Mutating a minibinder against a methyltransferase type 11 domain-containing protein

The target is a methyltransferase type 11 domain-containing protein from Chloroflexota, possibly a single domain of it: MSNPLPFGVYDVDYYEGRLKSRALKYRLMRRTTEVSKALTKYLNRTPERVLDVGTADALMLGKLNRGWPDTCFIGLEMNRSLLMTTNINDVQKIEGDAMALPIGDETVDAIVATAVIEHLPDPKKFVSECNRVIKRGGIIVITTPDPNLEHLASKIGLLKESGHHHTFTLDMICQLFEQNKLDILESRKFMFSPIGFPAEIFIERLIRYFGLGMVLANQLLVARKA

The starting design is a 92-residue minibinder: MSAEKFRELIRALRPPYLEDGKLYSVRVKRPDGSVVEKILTARGVYRLLLDLFPPADSVIRVYSDPPDLSVIVERYDVNGRLLAEIYIKPLR

Backbone model:
């Protein structure tokens, strides 16, 4: 049996460093959980190929691969230094441009793009490329931060501010996907806090049940290619 | 890294890569500066890549070079040191 740190008080330098690391780990965990649930819920079989656009250090793909060891997870990232940050076993890494995917037509069972679309100079081109490479019946899973709540969290020091080319609501992304012949399967917000706390997922369910989803910090969209 | 998963990546590229009946110029560059160049069939390229890929410790960079697809496969050790750089380009 191990004791956690004493209740109450951390020194300032330790606390600040730990909060930043905790926030990054929490966001990674939440995005990975939502992606995993979408893949399980909407794909009838174990996928053969899954493309993660904007994979960065590929940590999410490493976690997903442990749950689907027979799946070929392919991580695409334009920033080579991010791609080389970690040595993640048994995932495939490609240096490439999200708006010109080096992937063949109707080749992947799913595309994942967490915290990517808000950074792209041409999100229409990105969605068009996603439609091209996804197999019929395949899915795309997108997350993007809620711009207003991300800004507020950054203002109070809980998150670093990020550069965005675009600000997206769920409605805007849904319209973009429908214009590219992708059928919306799920559209909702998630993540009540930037750093996590016990029972947060239960509280998020209550928040959505009472119609208060506007306080949730992240946005999820799942679409299918018919 | 599984050889099967690497094969699945190569099969997913645009345009389709390593097609039967085509030849490929393959250039292998090592850190000591040595370069070996061969002309191989698609099967020969697959075999070369499988021989160079020990399980679980490689990172691969793949990109296209218009108008022809050029594939660069970079092999790294667990410490991030480059072990080999393999250039693959289709011949007519």
């Amino acid at each position: 049996m191990s004791n956690p740190l004493p209740f109450g008080v951390y020194d300032v330098d330790y606390y600040e460093g730990r909060l930043k690391s905790r926030a990054l780990k929490y966001r990674l965990m939440r995005r990975t959980t939502e992606v995993s649930k979408a893949l399980t819920k909407y794909l009838n079989r174990t996928p053969e190929r899954v493309l993660d656009v904007g994979t960065a250090d590929a940590l999410m793909l490493g976690k997903l691969n442990r749950g689907w060891p027979d799946t070929c997870f392919i991580g695409l990232e334009m920033n080579r230094s991010l791609l080389m940050t970690t040595n993640i076993n048994d995932v495939q890494k490609i240096e490439g441009d999200a708006m010109a995917l080096p992937i063949g037509d109707e080749t992947v069972d799913a595309i994942v793009a967490t915290a990517v679309i808000e950074h792209l100079p041409d999100p229409k081109k990105f969605v068009s490329e996603c439609n091209r490479v996804i197999k019929r019946g395949g899915i795309i899973v997108i997350t993007t931060p809620d711009p207003n709540l991300e800004h507020l969290a950054s203002k109070i020091g809980l998150l670093k501010e990020s550069g965005h080319h675009h600000t997206f609501t769920l409605d805007m992304i849904c319209q973009l996907f429908e214009q590219n012949k992708l059928d919306i399967l799920e559209s909702r917000k998630f993540m009540f806090s930037p750093i996590g706390f016990p029972a947060e997922i239960f509280i998020e369910r209550l928040i959505r049940y009472f119609g208060l989803g506007m306080v949730l910090a992240n946005q999820l969209l799942v679409a299918r290619k018919a | 890294m599984s050889a099967e998963k690497f094969r699945e990546l190569i099969r997913a590229l645009r345009p389709p890569y390593l097609e039967d009946g085509k030849l490929y110029s393959v250039r292998v560059k090592r850190p000591d500066g040595s370069v070996v160049e061969k002309i191989l069939t698609a099967r020969g390229v697959y075999r070369l890549l499988l021989d160079l890929f020990p399980p679980a410790d490689s990172v691969i960079r793949v990109y296209s070079d218009p108008p022809d697809l050029s594939v660069i496969v970079e092999r790294y050790d667990v410490n991030g040191r480059l072990l080999a750089e393999i250039y693959i380009k289709p011949l007519r």

All structures and outcomes here come from computational predictions of the interface, with no measured affinities behind them.

The site spans target strands and their neighbouring loops and helices. From the binder's first helix, Leu9 rests on target Ile74, Gln92 and Ile94, Lys5 reaches target Asn65 and the Pro69–Thr71 loop, and Glu8 pairs with target Arg49. Binder Ala12 and Arg14 hydrogen bond through their backbones to the target's Pro102–Gly104 loop, while the binder's third and fourth strands face target Arg80, Met84 and Glu95. Each mutant is made from, and compared with, the best binder so far, called the working design.

1. Y17G+Y46N+D57N+G80D raises predicted affinity sharply. In the binder's loops, Asp57 only grazes target Asn87, whereas Asn57 hydrogen bonds to target Asn89. The new Asp80 forms a salt bridge with target Arg80, which loses its pairing with binder Glu74. Positions 17 and 46 make no lasting contact before or after. Elsewhere, binder Pro16 settles on target Ala100 and Pro102, binder Val62 gains a backbone hydrogen bond to target Glu95, and binder Arg14 leaves the like-charged target Arg132. No single mutation can take the credit, and all four enter the working design.

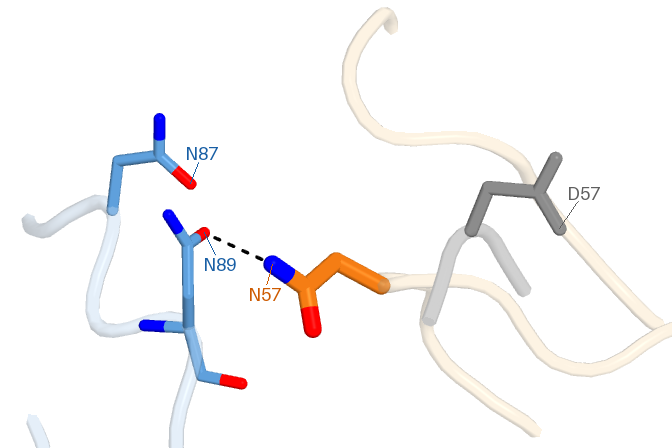
D57N beside target Asn87 and Asn89, with the old binder laid onto the new pose, the old side chain gray, the new one orange and target residues blue. Dashes in these pictures mark polar contacts in a single prediction; the text counts only contacts that most of the models share.

2. With M1I+F6W, predicted affinity falls steeply. At the binder's N-terminus, Met1 has no stable contact and Ile1 only brushes target Asp90. In the first helix, Trp6 skims target Gln92 just as Phe6 does. Binder Asn57 also moves its hydrogen bond from target Asn89 to Asn87, but these small shifts do not explain so large a loss.

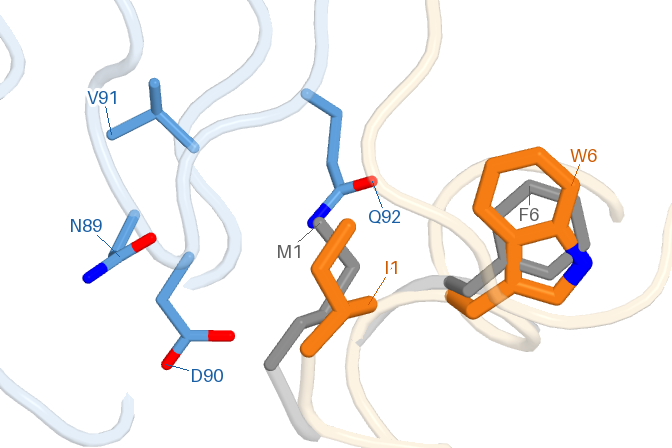
M1I+F6W with target Asn89, Asp90, Val91 and Gln92.

3. K5E causes a large fall in predicted affinity. Lys5, in the binder's first helix, hydrogen bonds to target Asn65 and to the backbone of target Pro69 and Thr71, while lying against Asp70 and Thr71 of that loop. Glu5 makes only glancing contacts. Glutamate is shorter and cannot donate hydrogen bonds to backbone carbonyls, and its negative charge probably sits poorly near target Asp70 and Asp90.

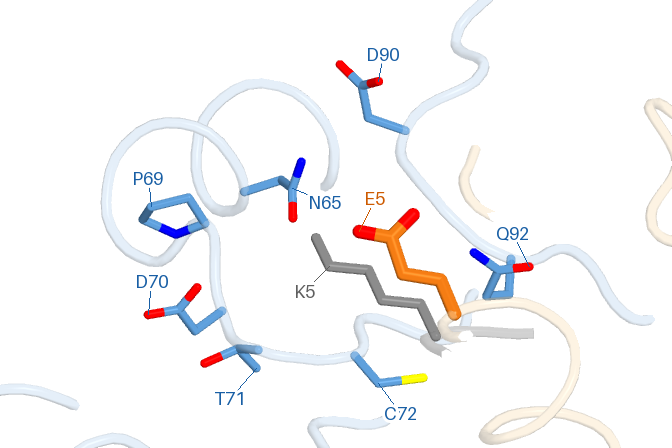
K5E among target Asn65, Pro69, Asp70, Thr71 and Asp90.

4. Predicted affinity drops far with V59Q. Val59, on the binder's third strand, touches target Met84 and Lys93, while Gln59 keeps only Met84. The backbone hydrogen bond between binder Ile60 and target Lys93 disappears, as do the contacts of binder Asn57 with target Asn89 and binder Lys5 with target Asp70. A compact, beta-branched valine may support this strand pairing better than a flexible, polar glutamine.

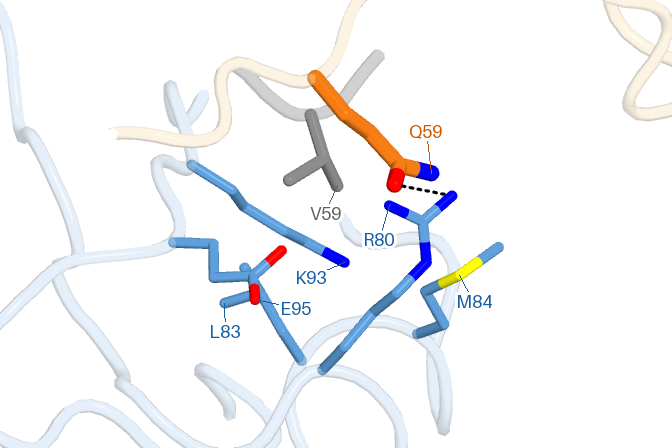
V59Q with target Arg80, Leu83, Met84, Lys93 and Glu95.

5. A12L lowers predicted affinity greatly. At the end of the binder's first helix, Ala12 sits against target Arg49 and shares a backbone hydrogen bond with target Gly104. The mutant cannot be placed reliably on the target, so its contacts are unknown. Such a close approach of the two backbones plausibly leaves no room for leucine.

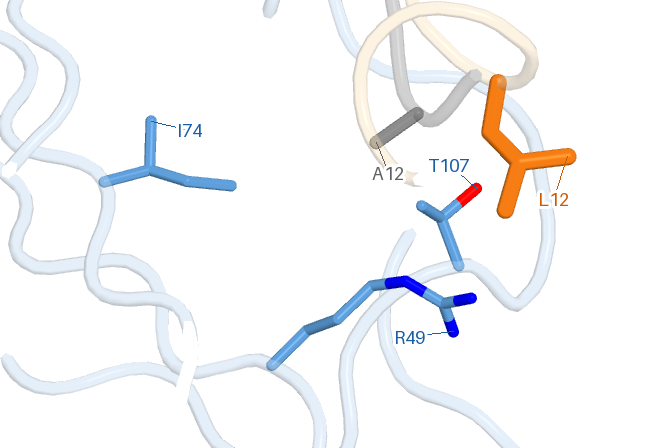
A12L near target Arg49, Ile74 and Thr107.

6. F6L+E8D+S58G+D77Y sends predicted affinity far down. In the binder's first helix, Asp8 retains the salt bridge and backbone hydrogen bond that Glu8 makes with target Arg49, but no longer reaches target Cys72. Position 6 still just grazes target Gln92. The loop mutations at 58 and 77 remove faint contacts with target Lys93 and Met84, respectively, and binder Arg14, Asn57 and Tyr76 also lose contacts. The damage cannot be assigned to any one mutation.

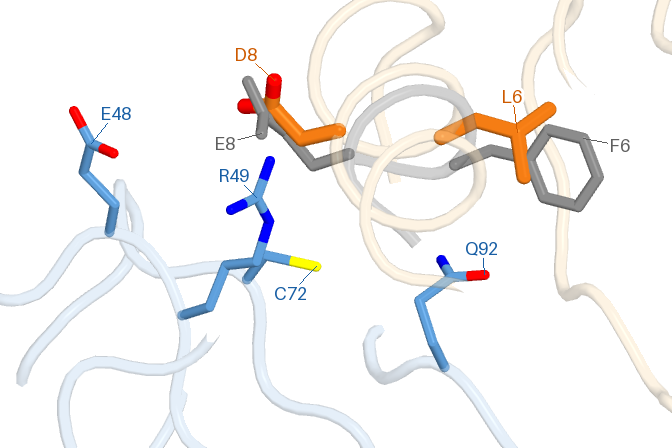
F6L+E8D with target Glu48, Arg49, Cys72 and Gln92.

7. For K5Y, predicted affinity falls heavily. Binder Tyr5 hydrogen bonds to the backbone of target Pro69 and leans on target Thr71, Cys72 and Gln92, but lacks lysine's hydrogen bonds to target Asn65 and Thr71. A ring with a neutral hydroxyl apparently cannot replace an ammonium group that serves several acceptors at once, a reading that also fits K5E.

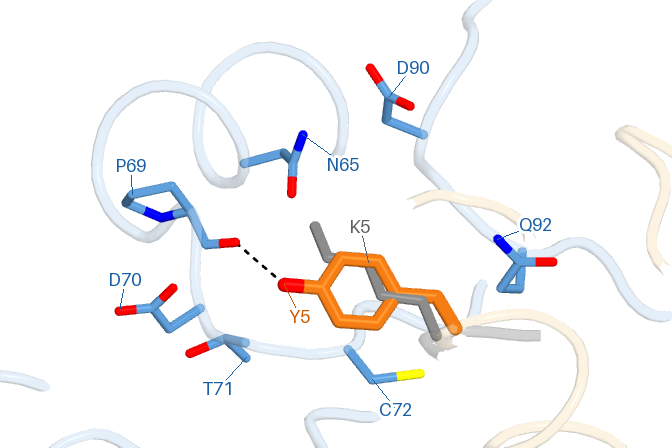
K5Y among target Asn65, Pro69, Thr71, Cys72 and Gln92.

8. R14A brings a steep drop in predicted affinity. Arg14, in the loop after the binder's first helix, makes backbone hydrogen bonds with target Pro102 and Ile103 and lies along target Ile103 and Gly104. The alanine mutant yields no trustworthy bound arrangement. Since alanine has the same backbone groups, the long side chain may matter through its packing or by shaping the loop.

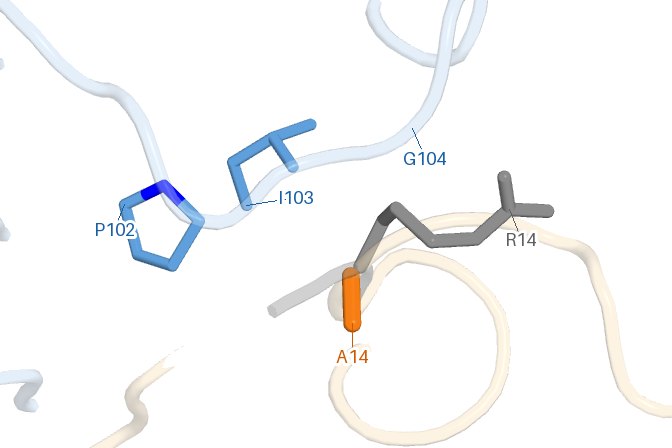
R14A beside target Pro102, Ile103 and Gly104.

9. E8Q leaves predicted affinity essentially unchanged. Binder Gln8 gives up the salt bridge with target Arg49, but keeps the backbone hydrogen bond to it and the contact with target Cys72. It also rests on target Glu48 without glutamate's like charge, and binder Ser2 gains a backbone hydrogen bond to target Asp90. Lost attraction and relieved repulsion may roughly cancel. The working design keeps Glu8.

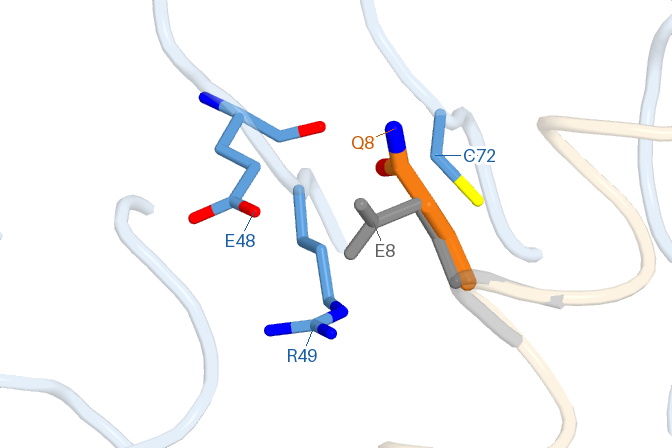
E8Q with target Glu48, Arg49 and Cys72.

10. Predicted affinity falls sharply with P16W. In its binder loop, Pro16 nestles against target Ala100 and Pro102, whereas the much larger Trp16 finds no lasting partner. Binder Val62 loses its backbone hydrogen bond to target Glu95, while binder Asn57 switches from target Asn89 to Asn87 and binder Val59 picks up target Arg80. Proline's small, rigid ring probably both fits this patch and holds the loop in shape.

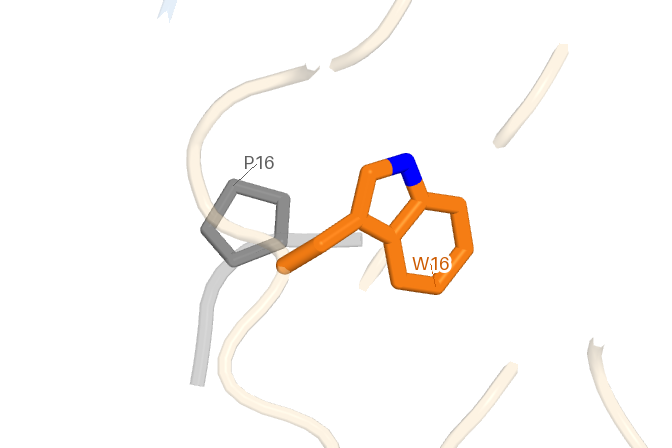
P16W, with the old binder laid onto the new pose and no target residue near enough to draw.

11. L9H produces a large loss of predicted affinity. Leu9, in the binder's first helix, covers target Ile74, Gln92 and Ile94. His9 leaves both isoleucines, touching target Cys72, Val91 and Gln92 and hydrogen bonding to the backbone of target Phe73. Binder Lys5 also loses contact with target Asp70. The new polar bond seems a poor exchange for covering a hydrophobic patch.

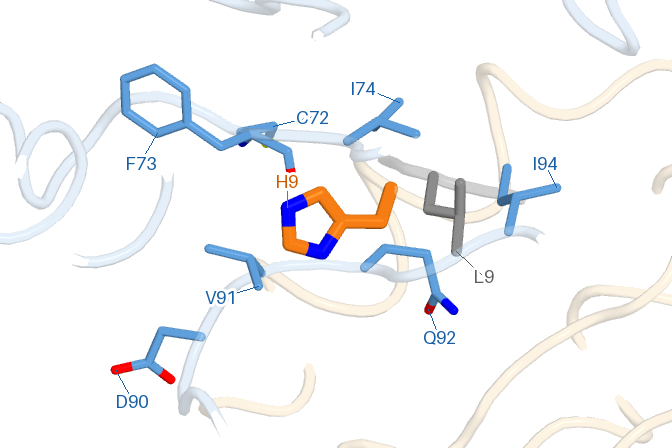
L9H with target Cys72, Phe73, Ile74, Val91, Gln92 and Ile94.

12. With R14N, predicted affinity is far lower. Binder Asn14 still lies against target Ile103 and Gly104 and keeps the backbone hydrogen bond to target Pro102, but loses the one to Ile103. Nearby, binder Pro16 comes off target Ala100, although binder Ala12 gains contact with target Ile103. Together with R14A, this suggests that shorter side chains seat the loop less well than arginine.

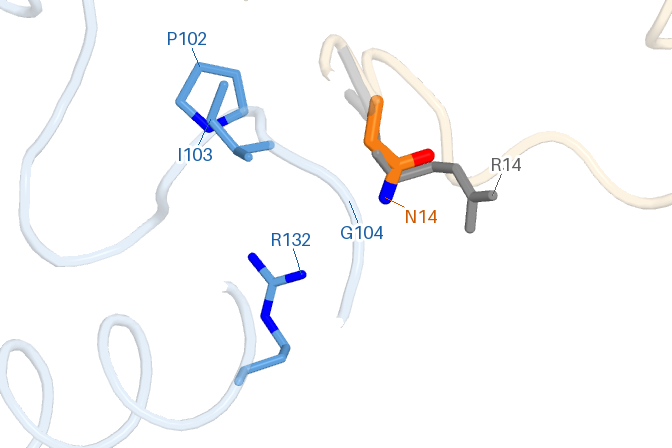
R14N near target Pro102, Ile103, Gly104 and Arg132.

13. L9R+A12N+L13E+V62A cuts predicted affinity severely. In the working design, Leu9 covers the target's isoleucine patch, Ala12 and Leu13 lie by its Pro102–Gly104 loop, and Val62 meets its Glu95 and Pro102. No dependable pose emerges for the mutant. Adding charged and polar groups to this largely nonpolar region while trimming Val62 probably disrupts packing, though the individual effects cannot be separated.

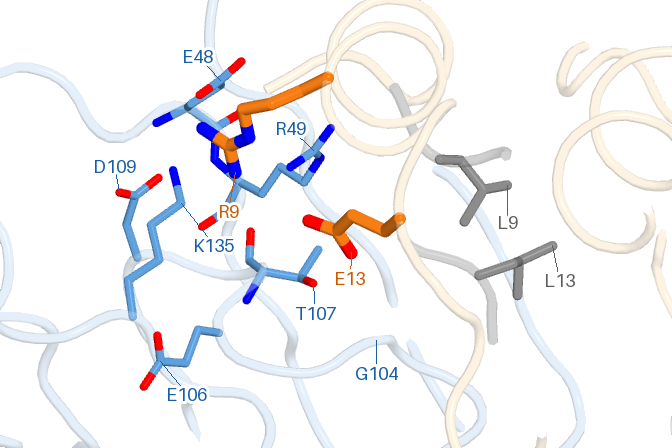
L9R+L13E, with the mutant laid onto the earlier design's pose, near target Glu48, Arg49, Gly104, Glu106 and Thr107.

14. Predicted affinity rises with L9F. Binder Phe9 contacts the same target residues as leucine: Ile74, Gln92 and Ile94. The larger nonpolar ring may cover them more fully, and the histidine result suggests that a ring alone is insufficient. Binder Met1, Ser2 and Lys5 gain contacts with target Asp90, the last a salt bridge, while binder Asn57 loses its hydrogen bond to target Asn89. L9F joins the working design.

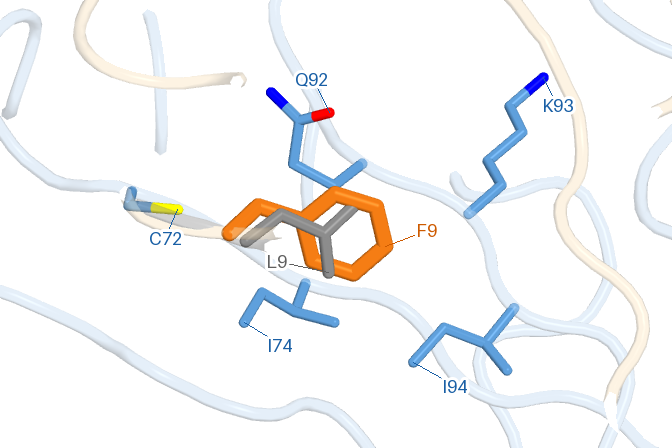
L9F with target Cys72, Ile74, Gln92, Lys93 and Ile94.

15. R61S+Y63R raises predicted affinity. On the binder's third strand, Arg61 forms a salt bridge with target Glu95 but also lies near the positive target Arg80. Ser61 hydrogen bonds to Glu95 instead, plausibly keeping a partner while removing repulsion. Position 63 has no stable target contact as either residue, although an indirect contribution cannot be excluded. Binder Asn57 gains a hydrogen bond to target Lys93, and binder Leu13 loses contact with target Ile94. Both mutations are carried forward.

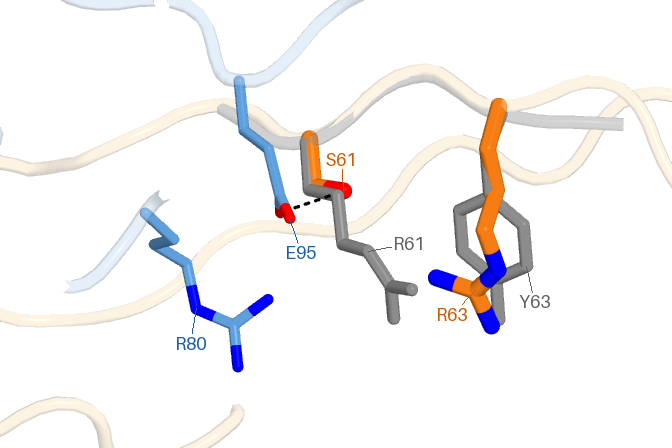
R61S+Y63R with target Arg80 and Glu95.

16. For E8P+V62I, predicted affinity falls. In the current working design, Glu8 shows only an approach to the like-charged target Glu48, while Pro8 makes a backbone hydrogen bond to target Arg49. Binder Ile62 keeps valine's contacts with target Glu95 and Pro102 and adds target Ile94, which binder Leu13 also regains. Binder Asn57 loses its bond to target Lys93. These contacts do not readily explain the fall. Proline may strain the first helix, but neither mutation is tested alone.

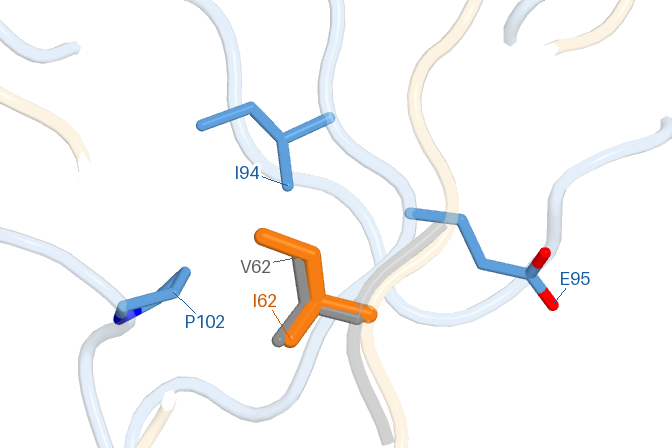
V62I beside target Ile94, Glu95 and Pro102.

The best design overall is mutant 15, which carries Y17G+Y46N+D57N+G80D, L9F and R61S+Y63R and has a predicted affinity far above the start: MSAEKFREFIRALRPPGLEDGKLYSVRVKRPDGSVVEKILTARGVNRLLLDLFPPANSVISVRSDPPDLSVIVERYDVNDRLLAEIYIKPLR

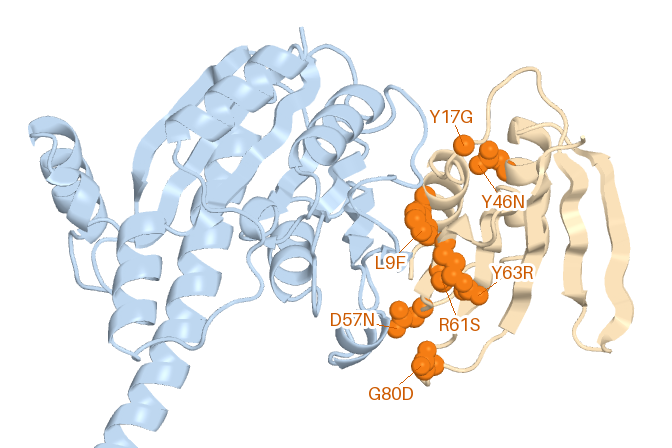
The whole final complex, with the target pale blue, the binder pale orange and side chains that differ from the start as orange spheres.

Against this target, the predictions favor a binder helix with lysine at position 5 to donate hydrogen bonds to target Asn65, Pro69 and Thr71, and a large hydrophobic residue at 9, preferably phenylalanine, over target Ile74 and Ile94. Position 12 is best left as a small alanine where the backbones meet, while position 8 accepts glutamate or glutamine. In the following binder loop, Arg14 and Pro16 are preferred along the target's Ala100–Gly104 stretch.

The predictions also favor pairing the binder's third strand with target Lys93 and Glu95 through the backbones of binder Ile60 and Val62, with a compact valine at 59 against target Met84. Around target Arg80, a neutral serine at binder position 61 and an aspartate at binder position 80 appear suitable, though each arrives with other mutations. They disfavor replacing binder Lys5 with an acid or an aromatic, putting polar residues at 9 or 59, adding bulk at 12 or 16, and shortening the side chain at 14.